Engineer: The target is TsaE, a tRNA threonylcarbamoyladenosine biosynthesis protein from Gammaproteobacteria: MSVESAEANSVFLSDDATTERLGRLVQDAVTPSSSRWVVFLRGDLGAGKTTLVRGLMRGFGYDGAVKSPTFTLVEPYESDEYHVYHFDLYRLVDPEELEFVGLEDYLDAELPSTLILIEWPERGGSALPGADIEIDLEVTGTARRARLTGRSVKGLEAVASILSQRTVLGD

The starting design is a 77-residue minibinder: QSFIDAGARLLERYPDLNERTLEAMFKRVAKWVRRRASSMSPDKRRRALALIRRGRSADPSEKREILKELLEVLRSQ

The predicted pose of the binder on its target:
Amino acid sequence: MSVESAEANSVFLSDDATTERLGRLVQDAVTPSSSRWVVFLRGDLGAGKTTLVRGLMRGFGYDGAVKSPTFTLVEPYESDEYHVYHFDLYRLVDPEELEFVGLEDYLDAELPSTLILIEWPERGGSALPGADIEIDLEVTGTARRARLTGRSVKGLEAVASILSQRTVLGD
Amino acid sequence: QSFIDAGARLLERYPDLNERTLEAMFKRVAKWVRRRASSMSPDKRRRALALIRRGRSADPSEKREILKELLEVLRSQ
């Protein structure tokens, strides 16, 4: 069997608008009424992680500024209908530091529509939970590529759903 | 020790921690203090508990400074 599975799970993102549309597809796939989701976002600076998060937040109806919380560690987005917690671990030195910010409180909460987005998850080591979805972003030429990996049963189903809608991305 | 040192380094590295995060840090430190209360000098314990009480009701800028002082007390001999 020589089929290359990495290409099957990859999408090309021609610009920021397309990257934001991927974010909307992710939001749609992870919005169950009572589930908690953990999504890891990997990629170098400028690879489109925050652009993807902006599209995701627009999908929830949030119209405000969306910036990486590099100096705040976490940015909460909360309403009656969703609970999104956007972490940026770029500046994290020691995974033990996550204990201080109460990451486990976000993970243990029984809130509807809870979504935990973690940029630079490699900095968190064993202090992080397992992801449901991992998204690897990279610059390729003048565009970007996203590879989506499901890590849980619901994560695999969500990735399949996102990829089934890839025509929205102009692919 | 390593817990308290990690907290101090985190506080220095993140100048813009929001109130919810600072409150979570106070909660974690308070739990740490309770677990070690019997091994702490009475003076250090009294000072730490007073700072925890003050910090929980402080505004965000004061809360950060009180937490910094608290971690310094806990790192001291």
């Amino acid at each position: 069997m020589s089929v290359e599975s990495a290409e099957a799970n990859s999408v090309f993102l021609s610009d920021d608008a397309t990257t934001e549309r991927l974010g909307r597809l992710v939001q749609d796939a992870v919005t169950p009424s009572s589930s908690r989701w953990v999504v890891f976002l990997r990629g170098d600076l400028g690879a489109g992680k925050t652009t993807l998060v902006r599209g995701l937040m627009r999908g929830f109806g949030y119209d405000g500024a969306v910036k990486s919380p590099t100096f705040t560690l976490v940015e909460p987005y909360e309403s009656d209908e969703y609970h999104v917690y956007h972490f940026d671990l770029y500046r994290l030195v020691d995974p033990e530091e996550l204990e201080f910010v109460g990451l486990e409180d976000y993970l243990d909460a029984e809130l509807p529509s809870t979504l935990i987005l973690i940029e630079w998850p490699e900095r968190g080591g064993s202090a992080l939970p397992g992801a449901d979805i991992e998204i690897d972003l990279e610059v390729t030429g003048t565009a970007r590529r996203a590879r989506l990996t499901g890590r849980s049963v619901k994560g695999l189903e969500a990735v399949a759903s996102i990829l089934s809608q890839r025509t929205v991305l102009g692919d | 020790q390593s817990f308290i040192d990690a907290g101090a380094r985190l506080l220095e590295r993140y100048p813009d921690l929001n109130e919810r995060t600072l409150e979570a840090m106070f909660k974690r430190v308070a739990k740490w203090v309770r677990r070690r209360a019997s091994s702490m000098s009475p003076d250090k314990r009294r000072r730490a508990l007073a700072l925890i009480r003050r910090g929980r009701s402080a505004d965000p800028s004061e809360k950060r400074e009180i937490l910094k002082e608290l971690l310094e007390v806990l790192r001291s001999q």

What is the site like?

Analyst: The binder's first two helices meet a hydrophobic patch at target Phe100 and Val101, flanked by acidic Glu97, Glu104 and Asp105. The loop between those helices reaches target Phe71, Leu73 and Arg91. Every structure and binding effect here is computed, not measured.

Engineer: Take Y14W + K27E. Loop residue Tyr14 rests against target Phe71, Leu73 and Arg91 and hydrogen-bonds to the Leu92 backbone. Lys27, in helix 2, pairs with target Asp105.

Analyst: This candidate is a poorer predicted binder, and its placement is uncertain. Tryptophan lacks tyrosine's hydroxyl, and glutamate may repel target Asp105, so either could be responsible.

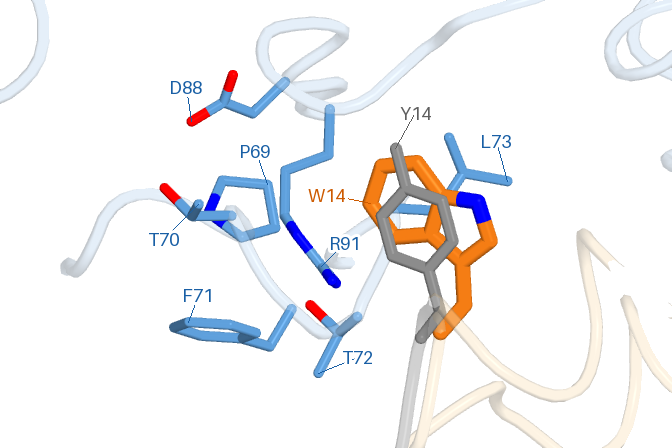
Y14W near target Phe71, Leu73 and Arg91, with the old side chain gray, the new one orange and target residues blue. Each close-up shows one of several predicted models, with close polar atoms joined by dashes; the text goes by what most predictions agree on, which may be fewer bonds.

Engineer: What about A24S? Ala24, in helix 2, only grazes target Phe100, Val101 and Gly102.

Analyst: The score is essentially unchanged, and alanine stays. Ser24 hydrogen-bonds to target Asp105 and the Val101 backbone, but those bonds may only repay the cost of taking water away from the hydroxyl.

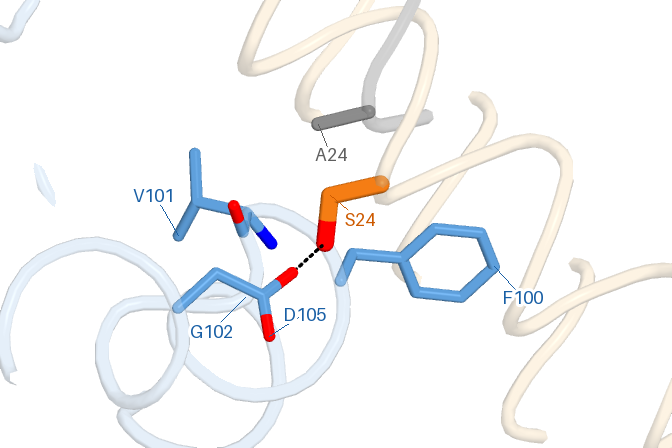
A24S beside target Phe100, Val101, Gly102 and Asp105.

Engineer: And R13T + R28Y? Arg13, in helix 1, contacts target Arg91 and Val93 and pairs with Glu97. Arg28, in helix 2, touches target Phe100, bonds to the Glu99 backbone and pairs with Glu104 and Asp105.

Analyst: It is inferior by the score. Thr13 retains only the contacts with target Arg91, while Tyr28 lies against Gly102 and hydrogen-bonds to Asp105. Losing salt bridges on an acidic surface probably hurts, though the cost cannot be divided between the substitutions.

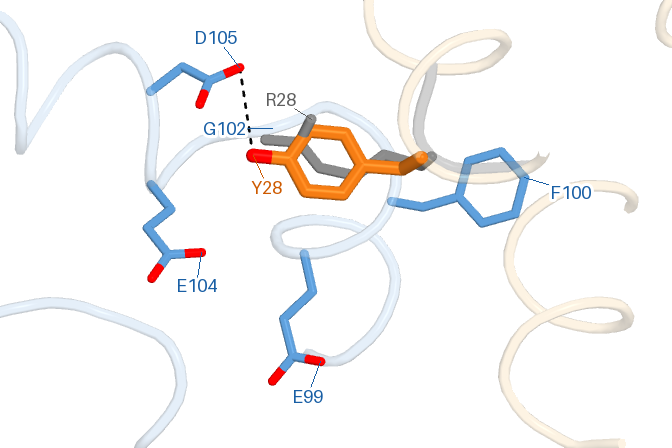
R28Y among target Phe100, Gly102, Glu104 and Asp105.

Engineer: How does F3I do? Phe3, in helix 1, leans on target Phe100.

Analyst: It comes out level, so the template stands. Ile3 also reaches target Phe100, suggesting that this contact does not require an aromatic ring.

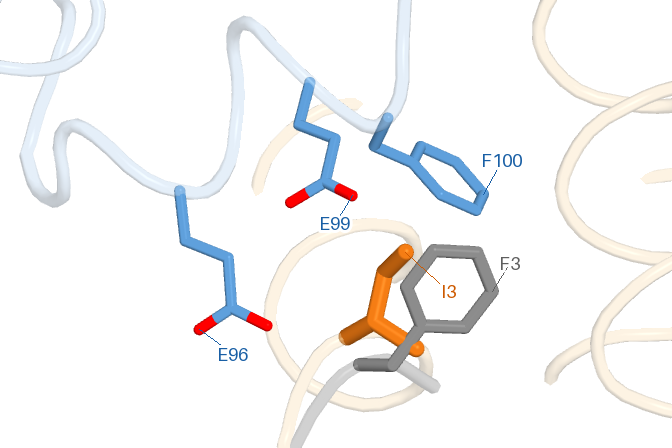
F3I near target Glu96, Glu99 and Phe100.

Engineer: Consider G7F + R13D. Gly7, in helix 1, just brushes target Phe100, and Arg13 has its salt bridge to target Glu97.

Analyst: That is a far poorer predicted binder, with no reliable docking arrangement. Aspartate could repel target Glu97, and phenylalanine may not fit where glycine sat.

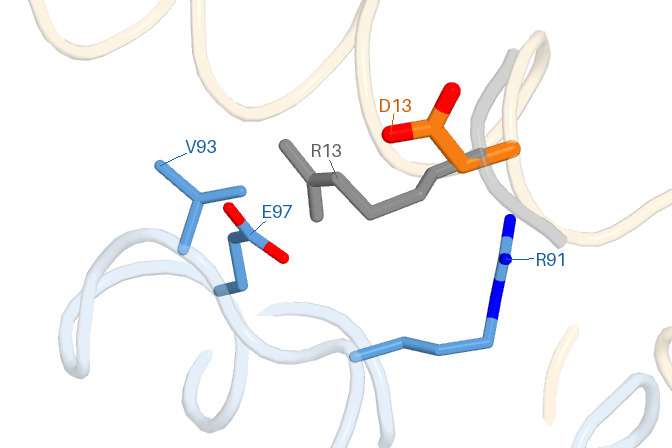
R13D with target Arg91, Val93 and Glu97.

Engineer: What happens with Q1M + A6M? Gln1, at the terminus, has no lasting target contact. Ala6, in helix 1, scarcely reaches target Glu97 and Phe100.

Analyst: The candidate is far superior by the score and becomes the template. Met6 nestles against target Glu96, Glu97 and Phe100, and binder Leu10 now meets Phe100 too. Met1 still has no steady partner. The likely gain is a flexible hydrophobic chain filling space that alanine left open, although Met6 is not tested alone.

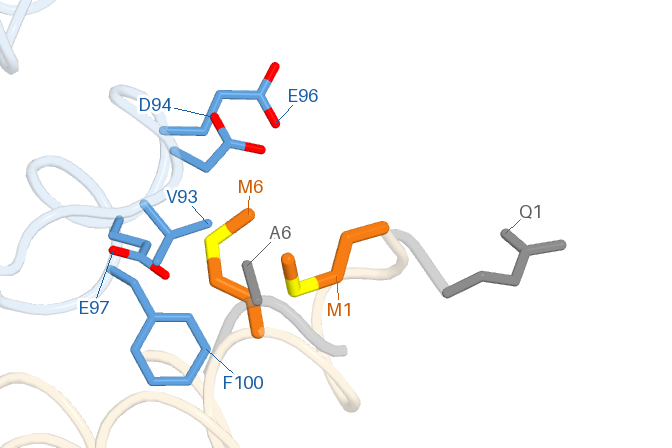
A6M + Q1M, shown with target Glu96, Glu97 and Phe100.

Engineer: Then F3L + L10M? Both are in helix 1, where Phe3 touches target Phe100 and Leu10 touches target Glu97, Phe100 and Val101.

Analyst: Predicted binding is about equal, and neither is kept. The new residues have the same partners, so these positions seem to accept similar hydrophobic side chains.

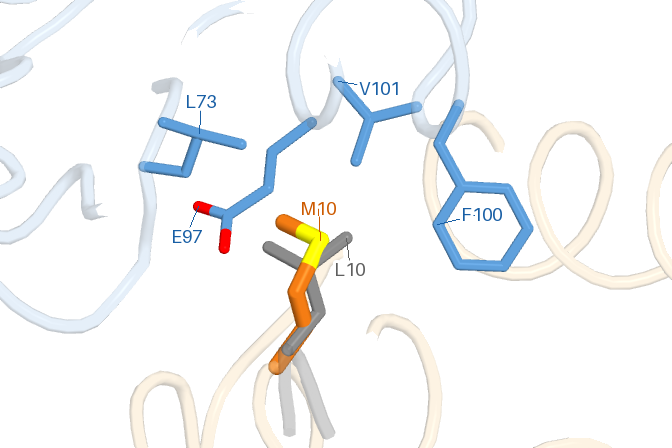
L10M near target Leu73, Glu97, Phe100 and Val101.

Engineer: How about Y14L + R20T? Tyr14 sits among target Phe71, Leu73 and Arg91, bonded to the Leu92 backbone. Arg20, in helix 2, pairs with target Glu78, hydrogen-bonds to Tyr85 and lies against Tyr106.

Analyst: By the score it is greatly inferior to the template, and no dependable complex emerges. Leucine gives up the ring and hydroxyl, and threonine gives up reach and charge. Either loss might loosen the interface.

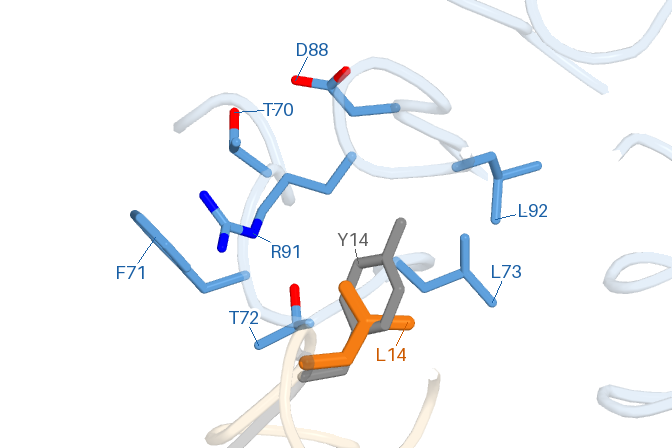
Y14L amid target Phe71, Leu73, Arg91 and Leu92.

Engineer: Take G7W + R28T. Gly7 is at the edge of target Phe100. In this template, Arg28 touches target Glu99 and Phe100 and bonds to the Glu99 backbone.

Analyst: This is a much poorer predicted binder, without a trustworthy binding position. Tryptophan may crowd target Phe100, as phenylalanine might have. Threonine also removes a long cation from an acidic neighborhood, so the cause stays open.

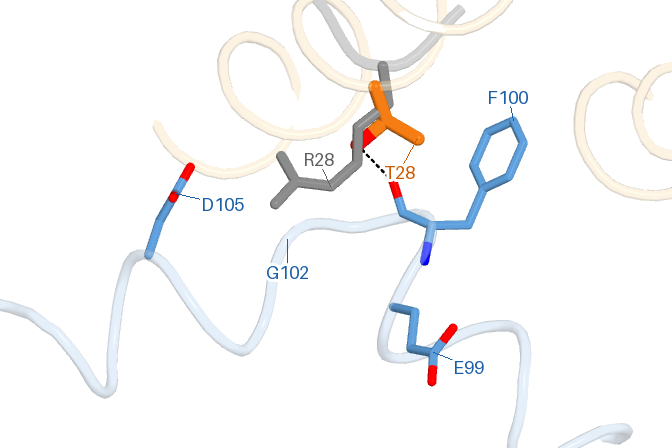
R28T near target Glu99, Phe100, Gly102 and Asp105.

Engineer: And F3V + R20F? Phe3 contacts target Phe100, while Arg20 engages target Glu78, Tyr85 and Tyr106.

Analyst: The pair is inferior by the score. Val3 still touches target Phe100. Phe20 settles against target Pro76, Tyr85 and Tyr106 but makes no polar bonds, and binder Leu10 loses target Val101. The ring may be a poor trade for a charged group, though the smaller valine could contribute.

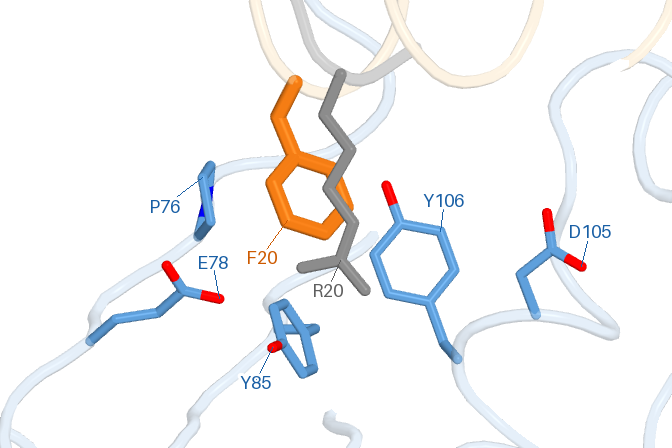
R20F with target Pro76, Glu78, Tyr85 and Tyr106.

Engineer: What of N18T + R20K? Loop residue Asn18 skims target Val74 and Pro76, and Arg20 has those same partners, target Glu78, Tyr85 and Tyr106.

Analyst: The score hardly moves, and the template is retained. Thr18 remains peripheral. Lys20 keeps target Glu78 and Tyr106 but drops the Tyr85 bond, suggesting that a long cation is enough here.

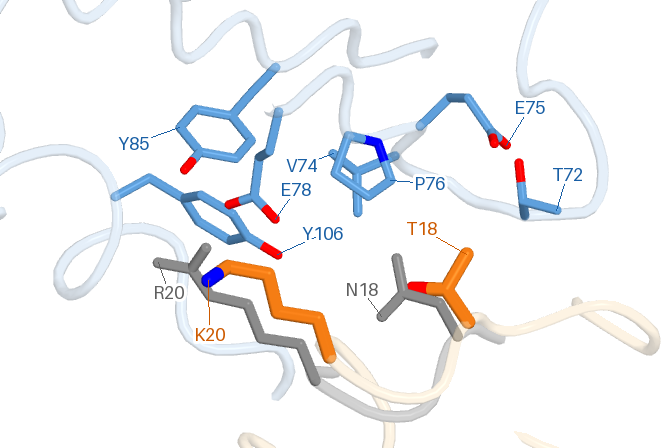
R20K + N18T near target Val74, Pro76, Glu78 and Tyr106.

Engineer: What does D16G do? Asp16, in the loop, makes only glancing contact with target Phe71 and Thr72.

Analyst: It gives a better predicted binder and is carried forward. Gly16 forms a backbone-to-backbone hydrogen bond with target Phe71. The gain belongs to this substitution alone, plausibly because glycine's flexibility and missing side chain let the loop approach more closely.

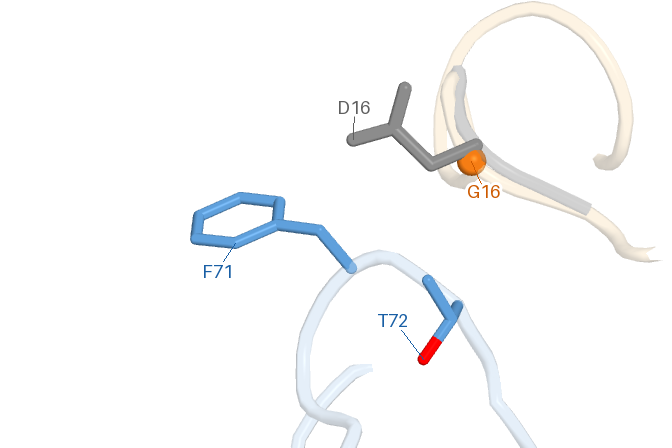
D16G beside target Phe71 and Thr72.

Engineer: Consider M6E + Y14A. Met6 lies against target Glu96, Glu97 and Phe100. Tyr14 contacts target Phe71, Leu73, Arg91 and the Leu92 backbone.

Analyst: The result is far inferior by the score, and the binder cannot be placed with confidence. Glutamate would put negative charge beside the target's glutamates, while alanine would vacate the space tyrosine fills. Both are plausible causes.

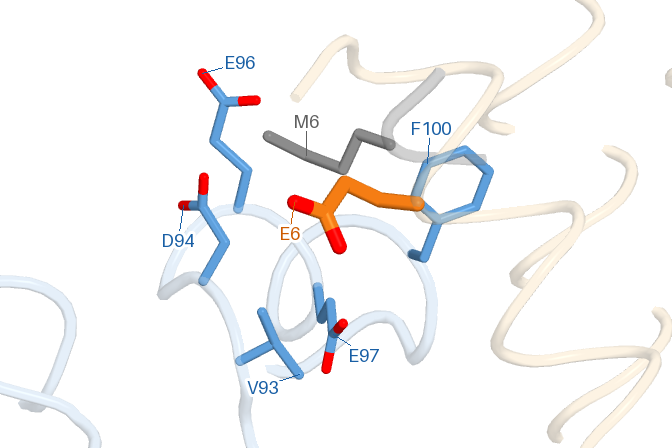
M6E near target Glu96, Glu97 and Phe100.

Engineer: How does R20K + R28K fare? Arg20 pairs with target Glu78 and touches Tyr106. Arg28 rests against target Glu99 and Phe100, bonding to the Glu99 backbone.

Analyst: It is superior by the score, and both lysines join the template. Lys20 lies along target Asp105 and Tyr106, without the Glu78 salt bridge, while Lys28 pairs with target Glu104. Since R20K was neutral alongside N18T, Lys28 may be the main contributor, but nothing isolates it. Arg28 also reached target Glu104 in the starting design, so the contacts explain this only partly.

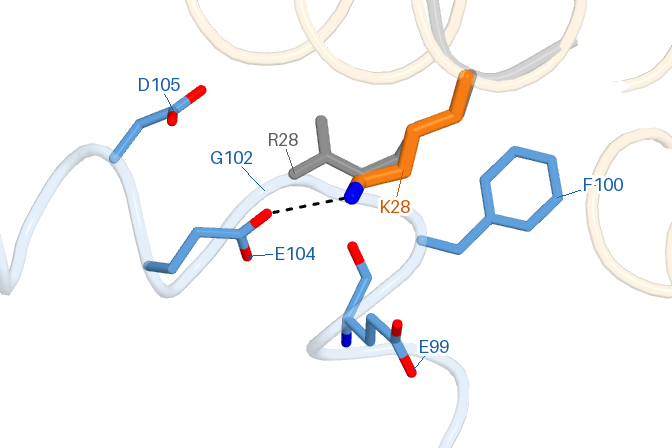
R28K among target Glu99, Phe100, Glu104 and Asp105.

Engineer: And F3L + K20Y? Phe3 meets target Phe100, and Lys20 runs alongside target Asp105 and Tyr106.

Analyst: The candidate is a poorer predicted binder. Leu3 keeps target Phe100. Tyr20 moves to target Pro76 and hydrogen-bonds to Glu78, while binder Thr21 loses its bond to target Tyr106. F3L was tolerated in an earlier pairing, so suspicion falls on tyrosine, which, like phenylalanine, replaces a flexible cation with a neutral ring.

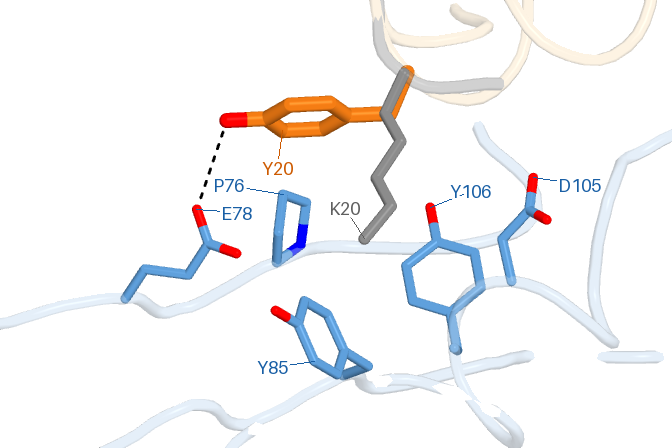
K20Y with target Pro76, Glu78, Asp105 and Tyr106.

Engineer: What about K63L + E65R? Lys63 and Glu65, in helix 4, have no persistent contact with the target.

Analyst: Predicted binding is comparable, and neither is adopted. The new side chains also stay clear of the target, which probably explains the lack of effect.

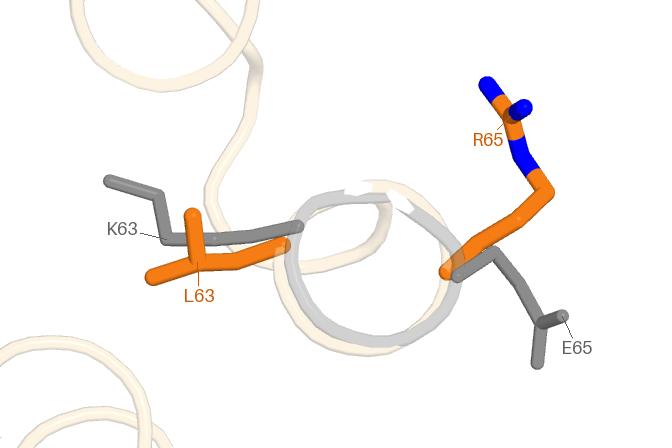
K63L + E65R, with no target residue close enough to be drawn.

Engineer: Which design is best overall?

Analyst: The template carrying Q1M + A6M + D16G + R20K + R28K is a far better predicted binder than the start, and its modelled interface is confident. Its sequence is: MSFIDMGARLLERYPGLNEKTLEAMFKKVAKWVRRRASSMSPDKRRRALALIRRGRSADPSEKREILKELLEVLRSQ

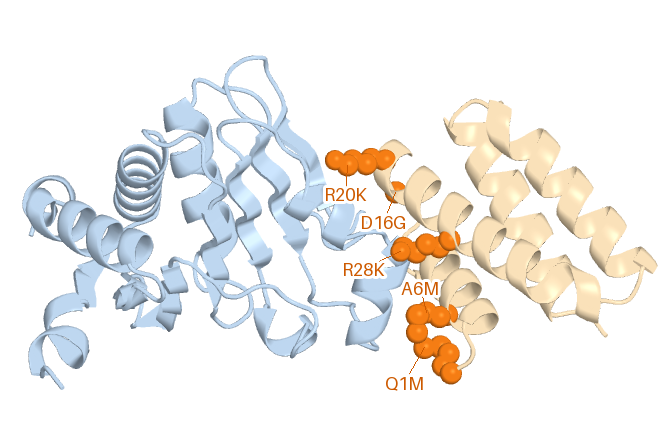
The final complex, with the target pale blue, the binder pale orange and side chains that differ from the start as orange spheres.

Engineer: So what does this target want from a binder?

Analyst: The predictions favor a hydrophobic cluster around target Phe100 and Val101, supplied by binder positions 3, 6, 10, 21, 25 and 29. Methionine is favored at 6, while 3 and 10 tolerate similar hydrophobic residues. In the loop, they favor Tyr14 against target Phe71, Leu73 and Arg91, and Gly16 for a backbone bond to target Phe71. Long cations suit the acidic rim: Arg13 for target Glu97, Lys20 near Asp105 and Tyr106, and Lys28 for Glu104.

They argue against replacing Tyr14, placing bulky rings at 7, putting acids at 6, 13 or 27, and using uncharged residues at 13, 20 or 28. Those cautions all come from paired substitutions, so each is an inference. Extra contacts alone, as with Ser24, need not improve predicted binding.